User: The target is pyridoxamine 5'-phosphate oxidase from Actinomycetes. What kind of site does this 69-residue minibinder face?

Target sequence: MTLPETVRRLVGAPHFAIVSTSNSDGRPQSSVVFVKCEDDGTIVFSTLRGRRKTRDLVRDSRLSLLVVSRVTGHYAEVRGRVEITADPGKELPVVMYQLYMGGQEPPPEPDADRVVVRIFPEHVNLFPPAKVGQSA

Starting binder: MTEEEFEKEAASMIAGIRFIRESYIAEIKTIESPEEKRRSAAALALVLRVAINDLRHFLETGESNGIDF

Computed backbone of the complex, before any changes:
Amino acid sequence: MTLPETVRRLVGAPHFAIVSTSNSDGRPQSSVVFVKCEDDGTIVFSTLRGRRKTRDLVRDSRLSLLVVSRVTGHYAEVRGRVEITADPGKELPVVMYQLYMGGQEPPPEPDADRVVVRIFPEHVNLFPPAKVGQSA
Amino acid sequence: MTEEEFEKEAASMIAGIRFIRESYIAEIKTIESPEEKRRSAAALALVLRVAINDLRHFLETGESNGIDF
Repeated sequence: MTLPETVRRLVGAPHFAIVSTSNSDGRPQSSVVFVKCEDDGTIVFSTLRGRRKTRDLVRDSRLSLLVVSRVTGHYAEVRGRVEITADPGKELPVVMYQLYMGGQEPPPEPDADRVVVRIFPEHVNLFPPAKVGQSA
Repeated sequence: MTEEEFEKEAASMIAGIRFIRESYIAEIKTIESPEEKRRSAAALALVLRVAINDLRHFLETGESNGIDF
């Protein structure tokens, strides 16, 4: 889907995001991530292959992403499916540190198995609702 | 899980919580508007609640998600 402009602005700002995945028993599990909205409308975050959120997403690729503006309290929920790809060069953490950490370099993680989680949005929920001129 | 794995994950979660706090404190210092300061503090409280709840759950059960950059 094409993300509404309001959602793109919210997800593209350096707010901390909350991702919810499905546990093995189907219950939601929430955790904090940094996200980046890509030009093609997908949303990415970096994580470790062994983390709970990653194992959940391998089992069930559906997730919900919540971003709350720290200025206005407005929020968006993006629901979608993910693809997970290896990041052996650990390139996404460098990008995230540029965006969120004032350009600091990430700490060395020589043994880390980093992956990119790429979210393909399927449904968005925005509060307050999008104004005239927003795409669905 | 092993004691070593438990200690490593706990340390990672504590480091993430500390980072969230430091990032928001640094930003709050640059905000001039009292209204914007309050909203930034509210956003901090929200994110920290999620991270601390994850840490508490981990300490009780051995299950965590971590904080991912």

Expert: The target offers a hydrophobic patch around Phe16, Ile18, Val32 and Phe34, a basic cluster including Arg51, Lys53 and Arg114, and a loop carrying Arg70 to Thr72. The binder meets these with two helices and a C-terminal loop. However plausible they seem, all structures and binding effects here are predicted, not measured.

User: What happens with glycine 66 to isoleucine?

Expert: Computed binding goes down. In the binder's C-terminal loop, the Gly66 backbone hydrogen-bonds to target Lys53. The mutant cannot be placed reliably, so it is only an inference that this loop needs glycine's flexibility.

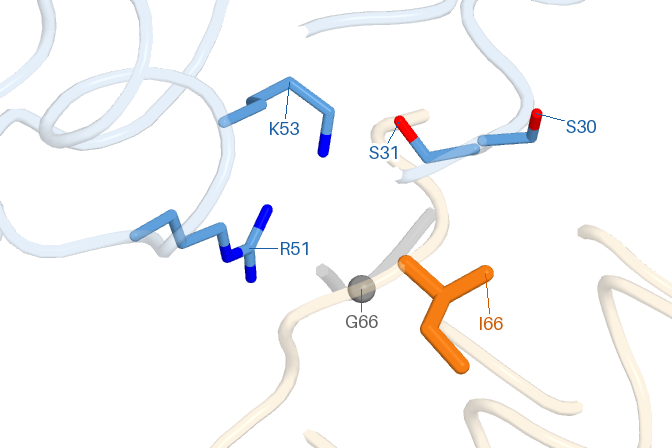
Glycine 66 to isoleucine, with the old residue gray, the new one orange, and target residues including Arg51 and Lys53 blue. Throughout, dashed lines are the polar contacts of just the one model drawn; the text counts only contacts that most of the models share.

User: And valine 47 to leucine?

Expert: Computed binding stays about level, so valine remains. From the second helix, Val47 touches target Phe16 and Val32. The longer leucine also reaches target Ile18, with no evident benefit.

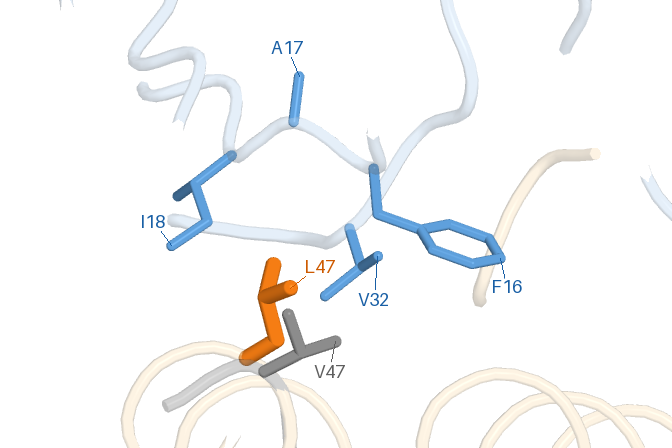
Valine 47 to leucine, beside target Phe16, Ile18 and Val32.

User: What about phenylalanine 69 to arginine?

Expert: This edit is expected to enhance affinity, and it joins the parent sequence, the running best against which each mutant is compared. Either terminal residue lies against target Phe34 and Tyr97. A backbone hydrogen bond to target Ser46 disappears, while binder Val50 gains contact with target Ser30. These shifts do not clearly explain the improvement.

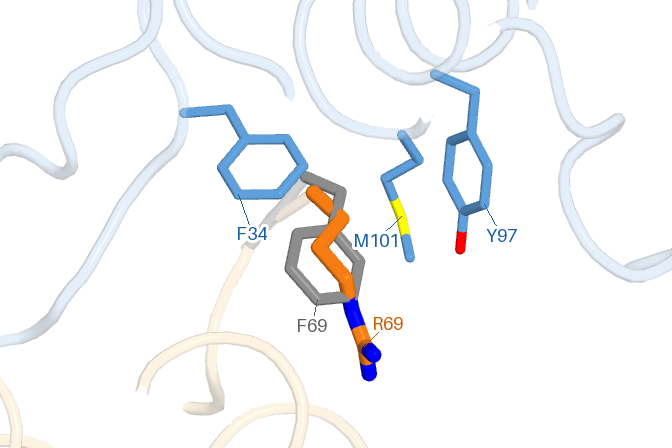
Phenylalanine 69 to arginine, near target Phe34, Tyr97 and Met101.

User: Phenylalanine 19 to valine, together with glutamate 27 to phenylalanine?

Expert: Computed binding goes down for this first-helix pair. Phe19 spans target Phe16, Phe34 and Met101, whereas valine reaches only the methionine. Position 27 keeps touching target Arg70 and Val71. Lost aromatic packing is a likely cause, though the edits are not separated.

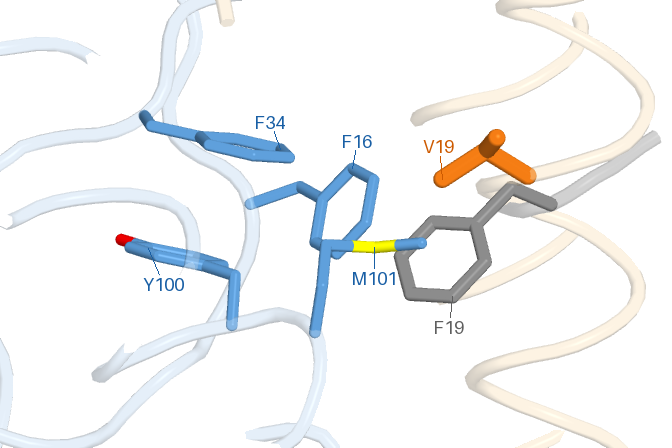
Phenylalanine 19 to valine, facing target Phe16, Phe34 and Met101.

User: How about glutamate 63 to glutamine with aspartate 68 to isoleucine?

Expert: Together they are expected to reduce affinity greatly. In the parent sequence's C-terminal loop, Glu63 forms a salt bridge with target Arg55, and Asp68 with target Arg51, Lys53 and Arg114. The mutant has no dependable pose, plausibly because it removes negative charges facing a basic surface.

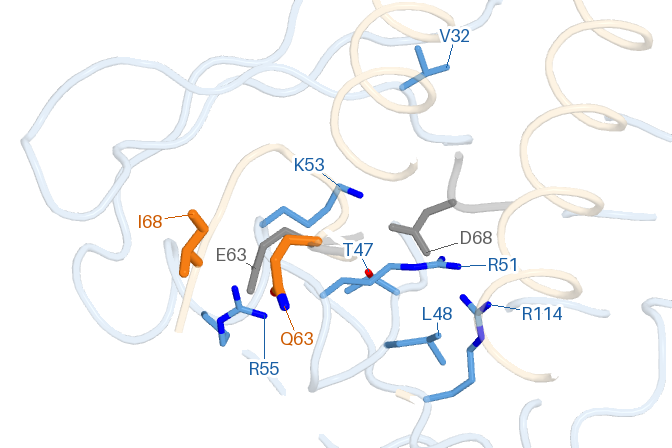
Glutamate 63 to glutamine and aspartate 68 to isoleucine, overlaid on the earlier pose near target Arg51, Lys53, Arg55 and Arg114.

User: What does serine 23 to methionine do?

Expert: Computed binding goes down. Ser23, on the first helix, touches target Phe16; methionine keeps that contact and adds target Tyr100. The contacts alone do not account for the loss.

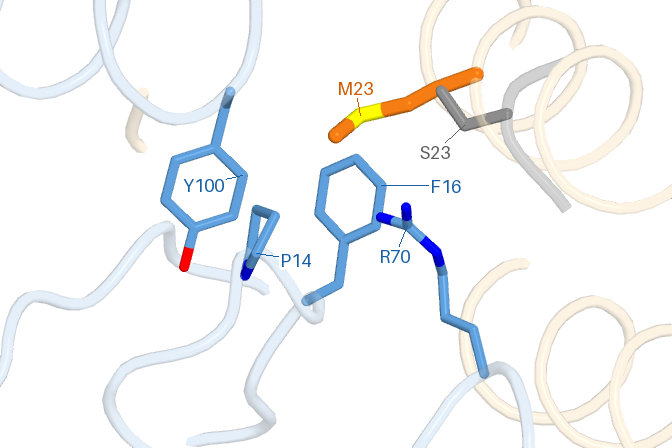
Serine 23 to methionine, near target Phe16, Arg70 and Tyr100.

User: And tyrosine 24 to tryptophan?

Expert: Computed binding goes up sharply, and Trp24 enters the parent sequence. Both rings extend from the first helix to target Phe16 and Arg70. Nearby, binder Val47 trades target Phe16 for Ile18, and binder Ser23 and Arg39 lose some packing. The broader indole may cover the target's phenyl ring and flat guanidinium group more fully.

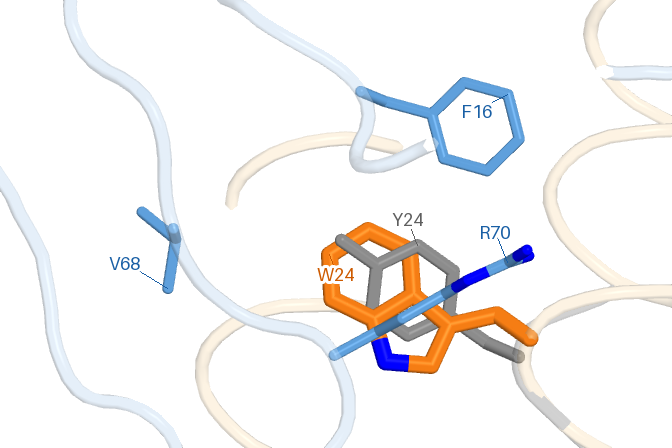
Tyrosine 24 to tryptophan, beside target Phe16, Val68 and Arg70.

User: Phenylalanine 19 to methionine, plus aspartate 54 to histidine?

Expert: This mutant is expected to reduce affinity substantially, and its placement is uncertain. Phe19 nestles against target Phe16, Phe34 and Met101, while second-helix Asp54 only grazes target Gln29 to Ser31. That suggests the missing ring matters more, but either edit could contribute.

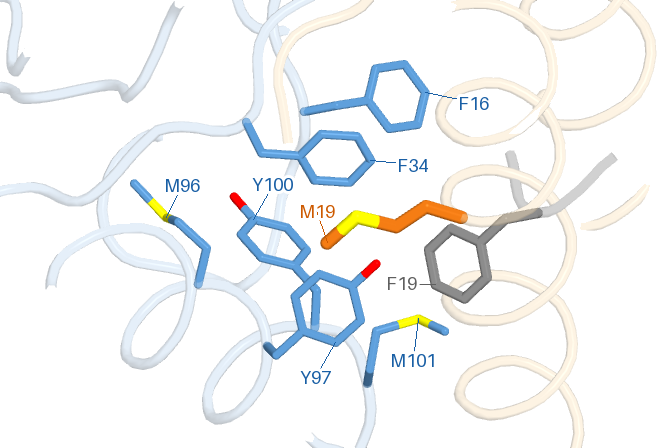
Phenylalanine 19 to methionine, among target Phe16, Phe34, Tyr97 and Met101.

User: What about alanine 51 to glutamine?

Expert: Computed binding goes down steeply. Ala51, on the second helix, just brushes target Val32, whereas glutamine presses against it. Hydrogen bonds appear elsewhere, but binder Ser64 loses its backbone bond to target Arg52. A long polar group may fit poorly here and disturb the binder's loop.

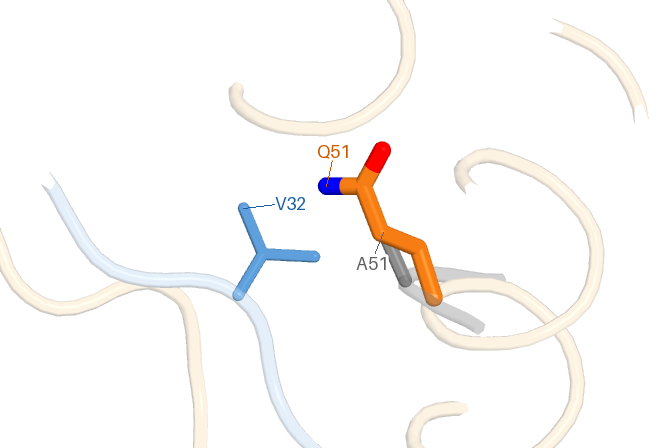
Alanine 51 to glutamine, next to target Val32.

User: Phenylalanine 19 to proline?

Expert: Proline is expected to reduce affinity severely. Like valine, it retains target Met101 but loses target Phe16 and Phe34. Lacking a backbone amide hydrogen, it may also destabilize the first helix.

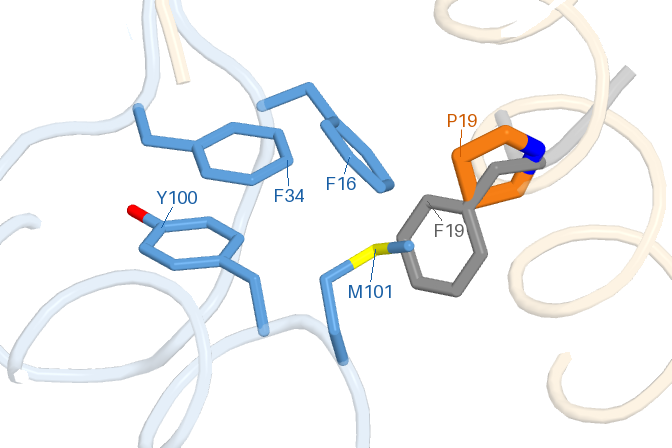
Phenylalanine 19 to proline, opposite target Phe16, Phe34 and Met101.

User: How does serine 23 to tyrosine fare?

Expert: Computed binding goes down. In the current parent sequence, Ser23 hydrogen-bonds to target Arg70; tyrosine instead rests against target Phe16 and Arg70. Since methionine also loses ground, this position seems to prefer a small residue.

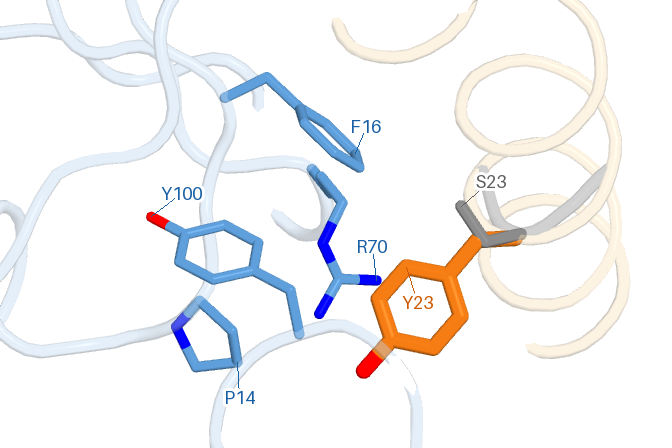
Serine 23 to tyrosine, near target Phe16 and Arg70.

User: And serine 64 to phenylalanine?

Expert: The edit is expected to reduce affinity. This loop position keeps its backbone hydrogen bond to target Arg52 and adds contact with target Arg51, while binder Val47 loses target Ile18. Those mixed changes leave the cause unclear.

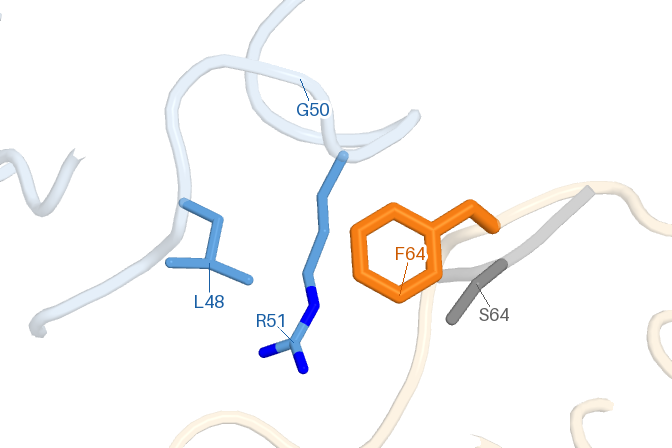
Serine 64 to phenylalanine, by target Leu48, Gly50 and Arg51.

User: What happens with aspartate 68 to asparagine?

Expert: Computed binding goes down a long way. Besides its salt bridges, Asp68 hydrogen-bonds to target Thr47 and pairs its backbone with target Val32 and Phe34. Asparagine, similar in shape but neutral, keeps only glancing contacts, suggesting that charge holds this arrangement together.

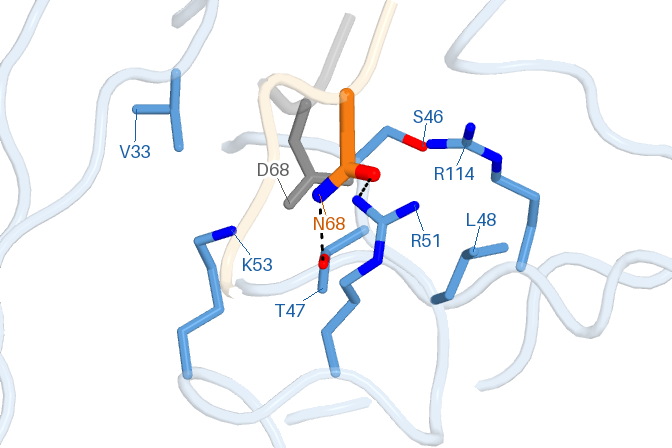
Aspartate 68 to asparagine, among target Thr47, Arg51, Lys53 and Arg114.

User: Glutamate 27 to methionine, with arginine 69 to methionine?

Expert: The pair is expected to reduce affinity strongly. Position 27 keeps target Arg70 but loses Val71, while position 69 still meets target Phe34 and Tyr97. Despite new contacts elsewhere, binder Phe19 loses target Phe16, and binder Trp24 loses target Arg70. Disturbed aromatic packing may be responsible, but neither edit can be singled out.

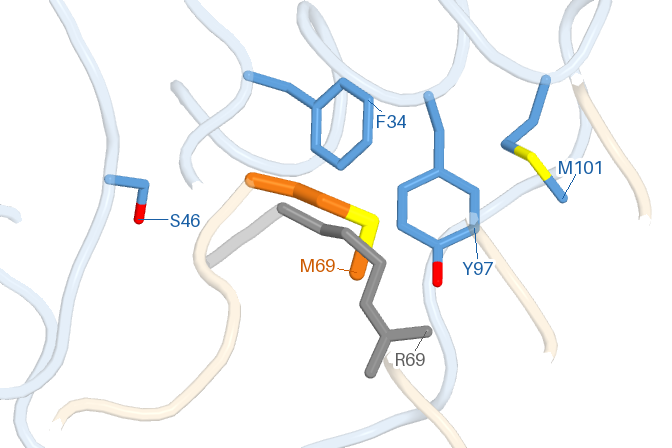
Arginine 69 to methionine, beside target Phe34 and Tyr97.

User: What about aspartate 68 to lysine?

Expert: Computed binding goes down heavily. The aspartate's salt bridges and hydrogen bonds vanish, and lysine finds no lasting partner. The target's basic cluster probably repels it.

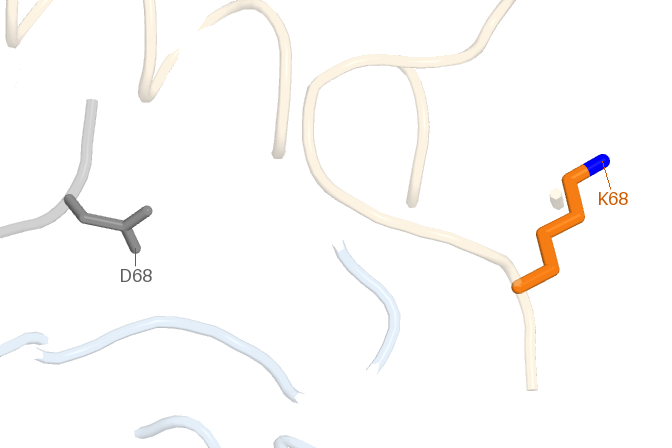
Aspartate 68 to lysine, with the old binder overlaid on the new pose and no target residue close enough to draw.

User: Glutamate 36 to aspartate, together with alanine 43 to glycine?

Expert: Computed binding goes up, and both second-helix edits pass into the parent sequence. Position 36 keeps touching target Thr72. Glycine largely gives up alanine's contact with target Val68, which binder Trp24 now reaches, and binder Arg39 gains contact with target Gly73 and a hydrogen bond to His74. Removing the methyl may make room for the indole, though neither edit is tested alone.

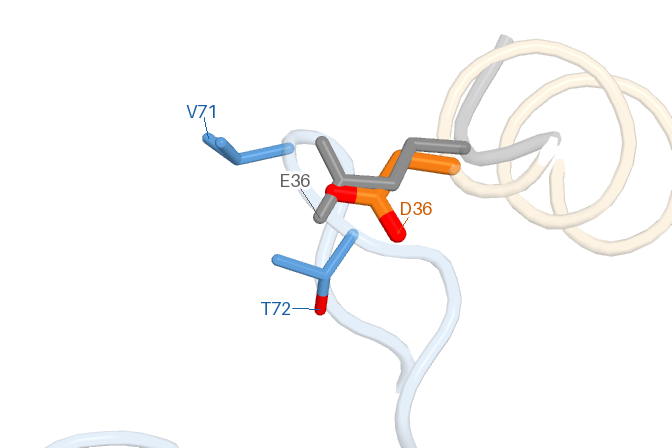
Glutamate 36 to aspartate, near target Val71 and Thr72.

User: And leucine 46 to valine?

Expert: Expected affinity hardly changes, so leucine stays. Leu46, on the second helix, leans on target Ile18, which the shorter valine scarcely reaches. That contact appears to contribute little.

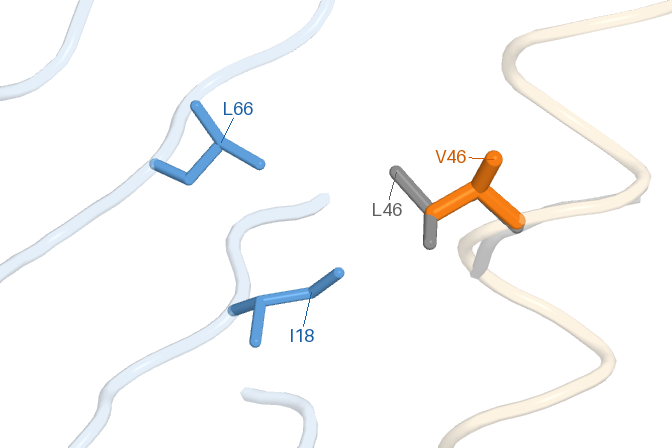
Leucine 46 to valine, beside target Ile18 and Leu66.

User: How about aspartate 36 to tyrosine?

Expert: Computed binding holds roughly steady, and aspartate is retained. Tyrosine keeps target Thr72 and adds His74, while binder Arg39 loses its hydrogen bond to the target's Thr72 backbone. The changes may offset each other.

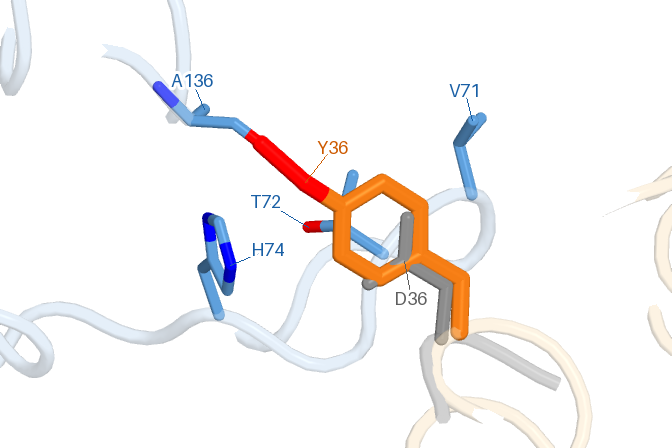
Aspartate 36 to tyrosine, near target Val71, Thr72 and His74.

User: What does isoleucine 20 to arginine do?

Expert: It is expected to reduce affinity sharply. Ile20, on the first helix, sits against target Phe16. Arginine also reaches target Val32 and Phe34, but probably pays heavily for burying a charge among hydrophobic groups.

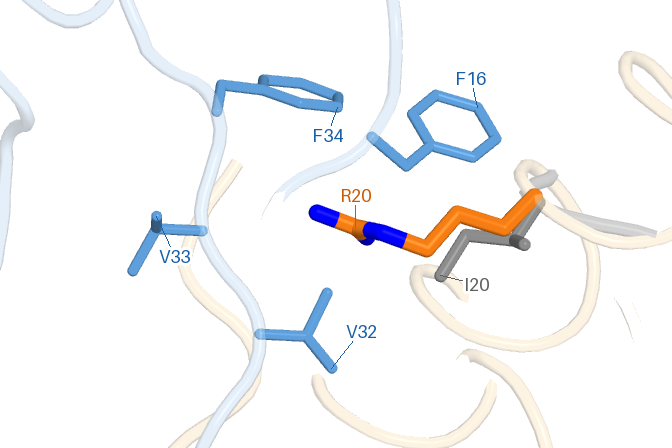
Isoleucine 20 to arginine, facing target Phe16, Val32 and Phe34.

User: Which design ranks highest overall?

Expert: The one combining tyrosine 24 to tryptophan, glutamate 36 to aspartate, alanine 43 to glycine and phenylalanine 69 to arginine. Its computed binding is far above the starting binder's, and its interface is confidently predicted.

Its sequence: MTEEEFEKEAASMIAGIRFIRESWIAEIKTIESPEDKRRSAAGLALVLRVAINDLRHFLETGESNGIDR

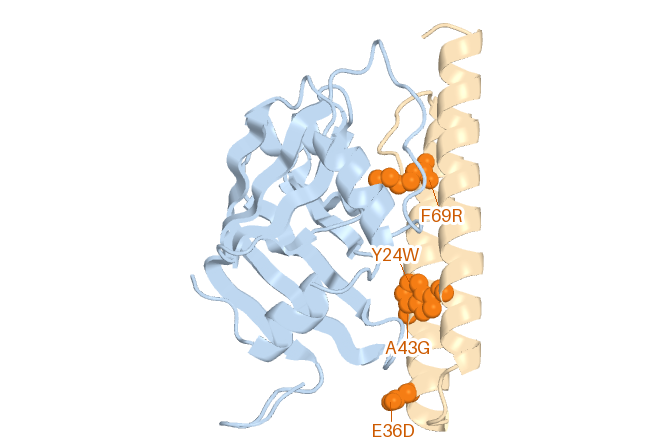
The whole final complex, with the target pale blue, the binder pale orange, and side chains differing from the start as orange spheres.

User: So what does this target want from a binder?

Expert: The predictions favor aspartate at binder position 68, facing target Arg51, Lys53 and Arg114, in a loop that keeps Ser64 and Gly66 and ends in arginine. On the first helix, they favor phenylalanine at 19 and hydrophobic isoleucine at 20 against the target's Phe16 patch, with tryptophan at 24 covering target Phe16, Val68 and Arg70. Small residues suit binder positions 23 and 51, and Gly43 is favored in combination with Asp36. Positions 36, 46 and 47 tolerate some variation.

They disfavor neutralizing or reversing the charge at 68, removing the ring at 19, putting arginine at 20, and adding bulk at 23, 51, 64 or 66, even where a larger side chain touches more of the target.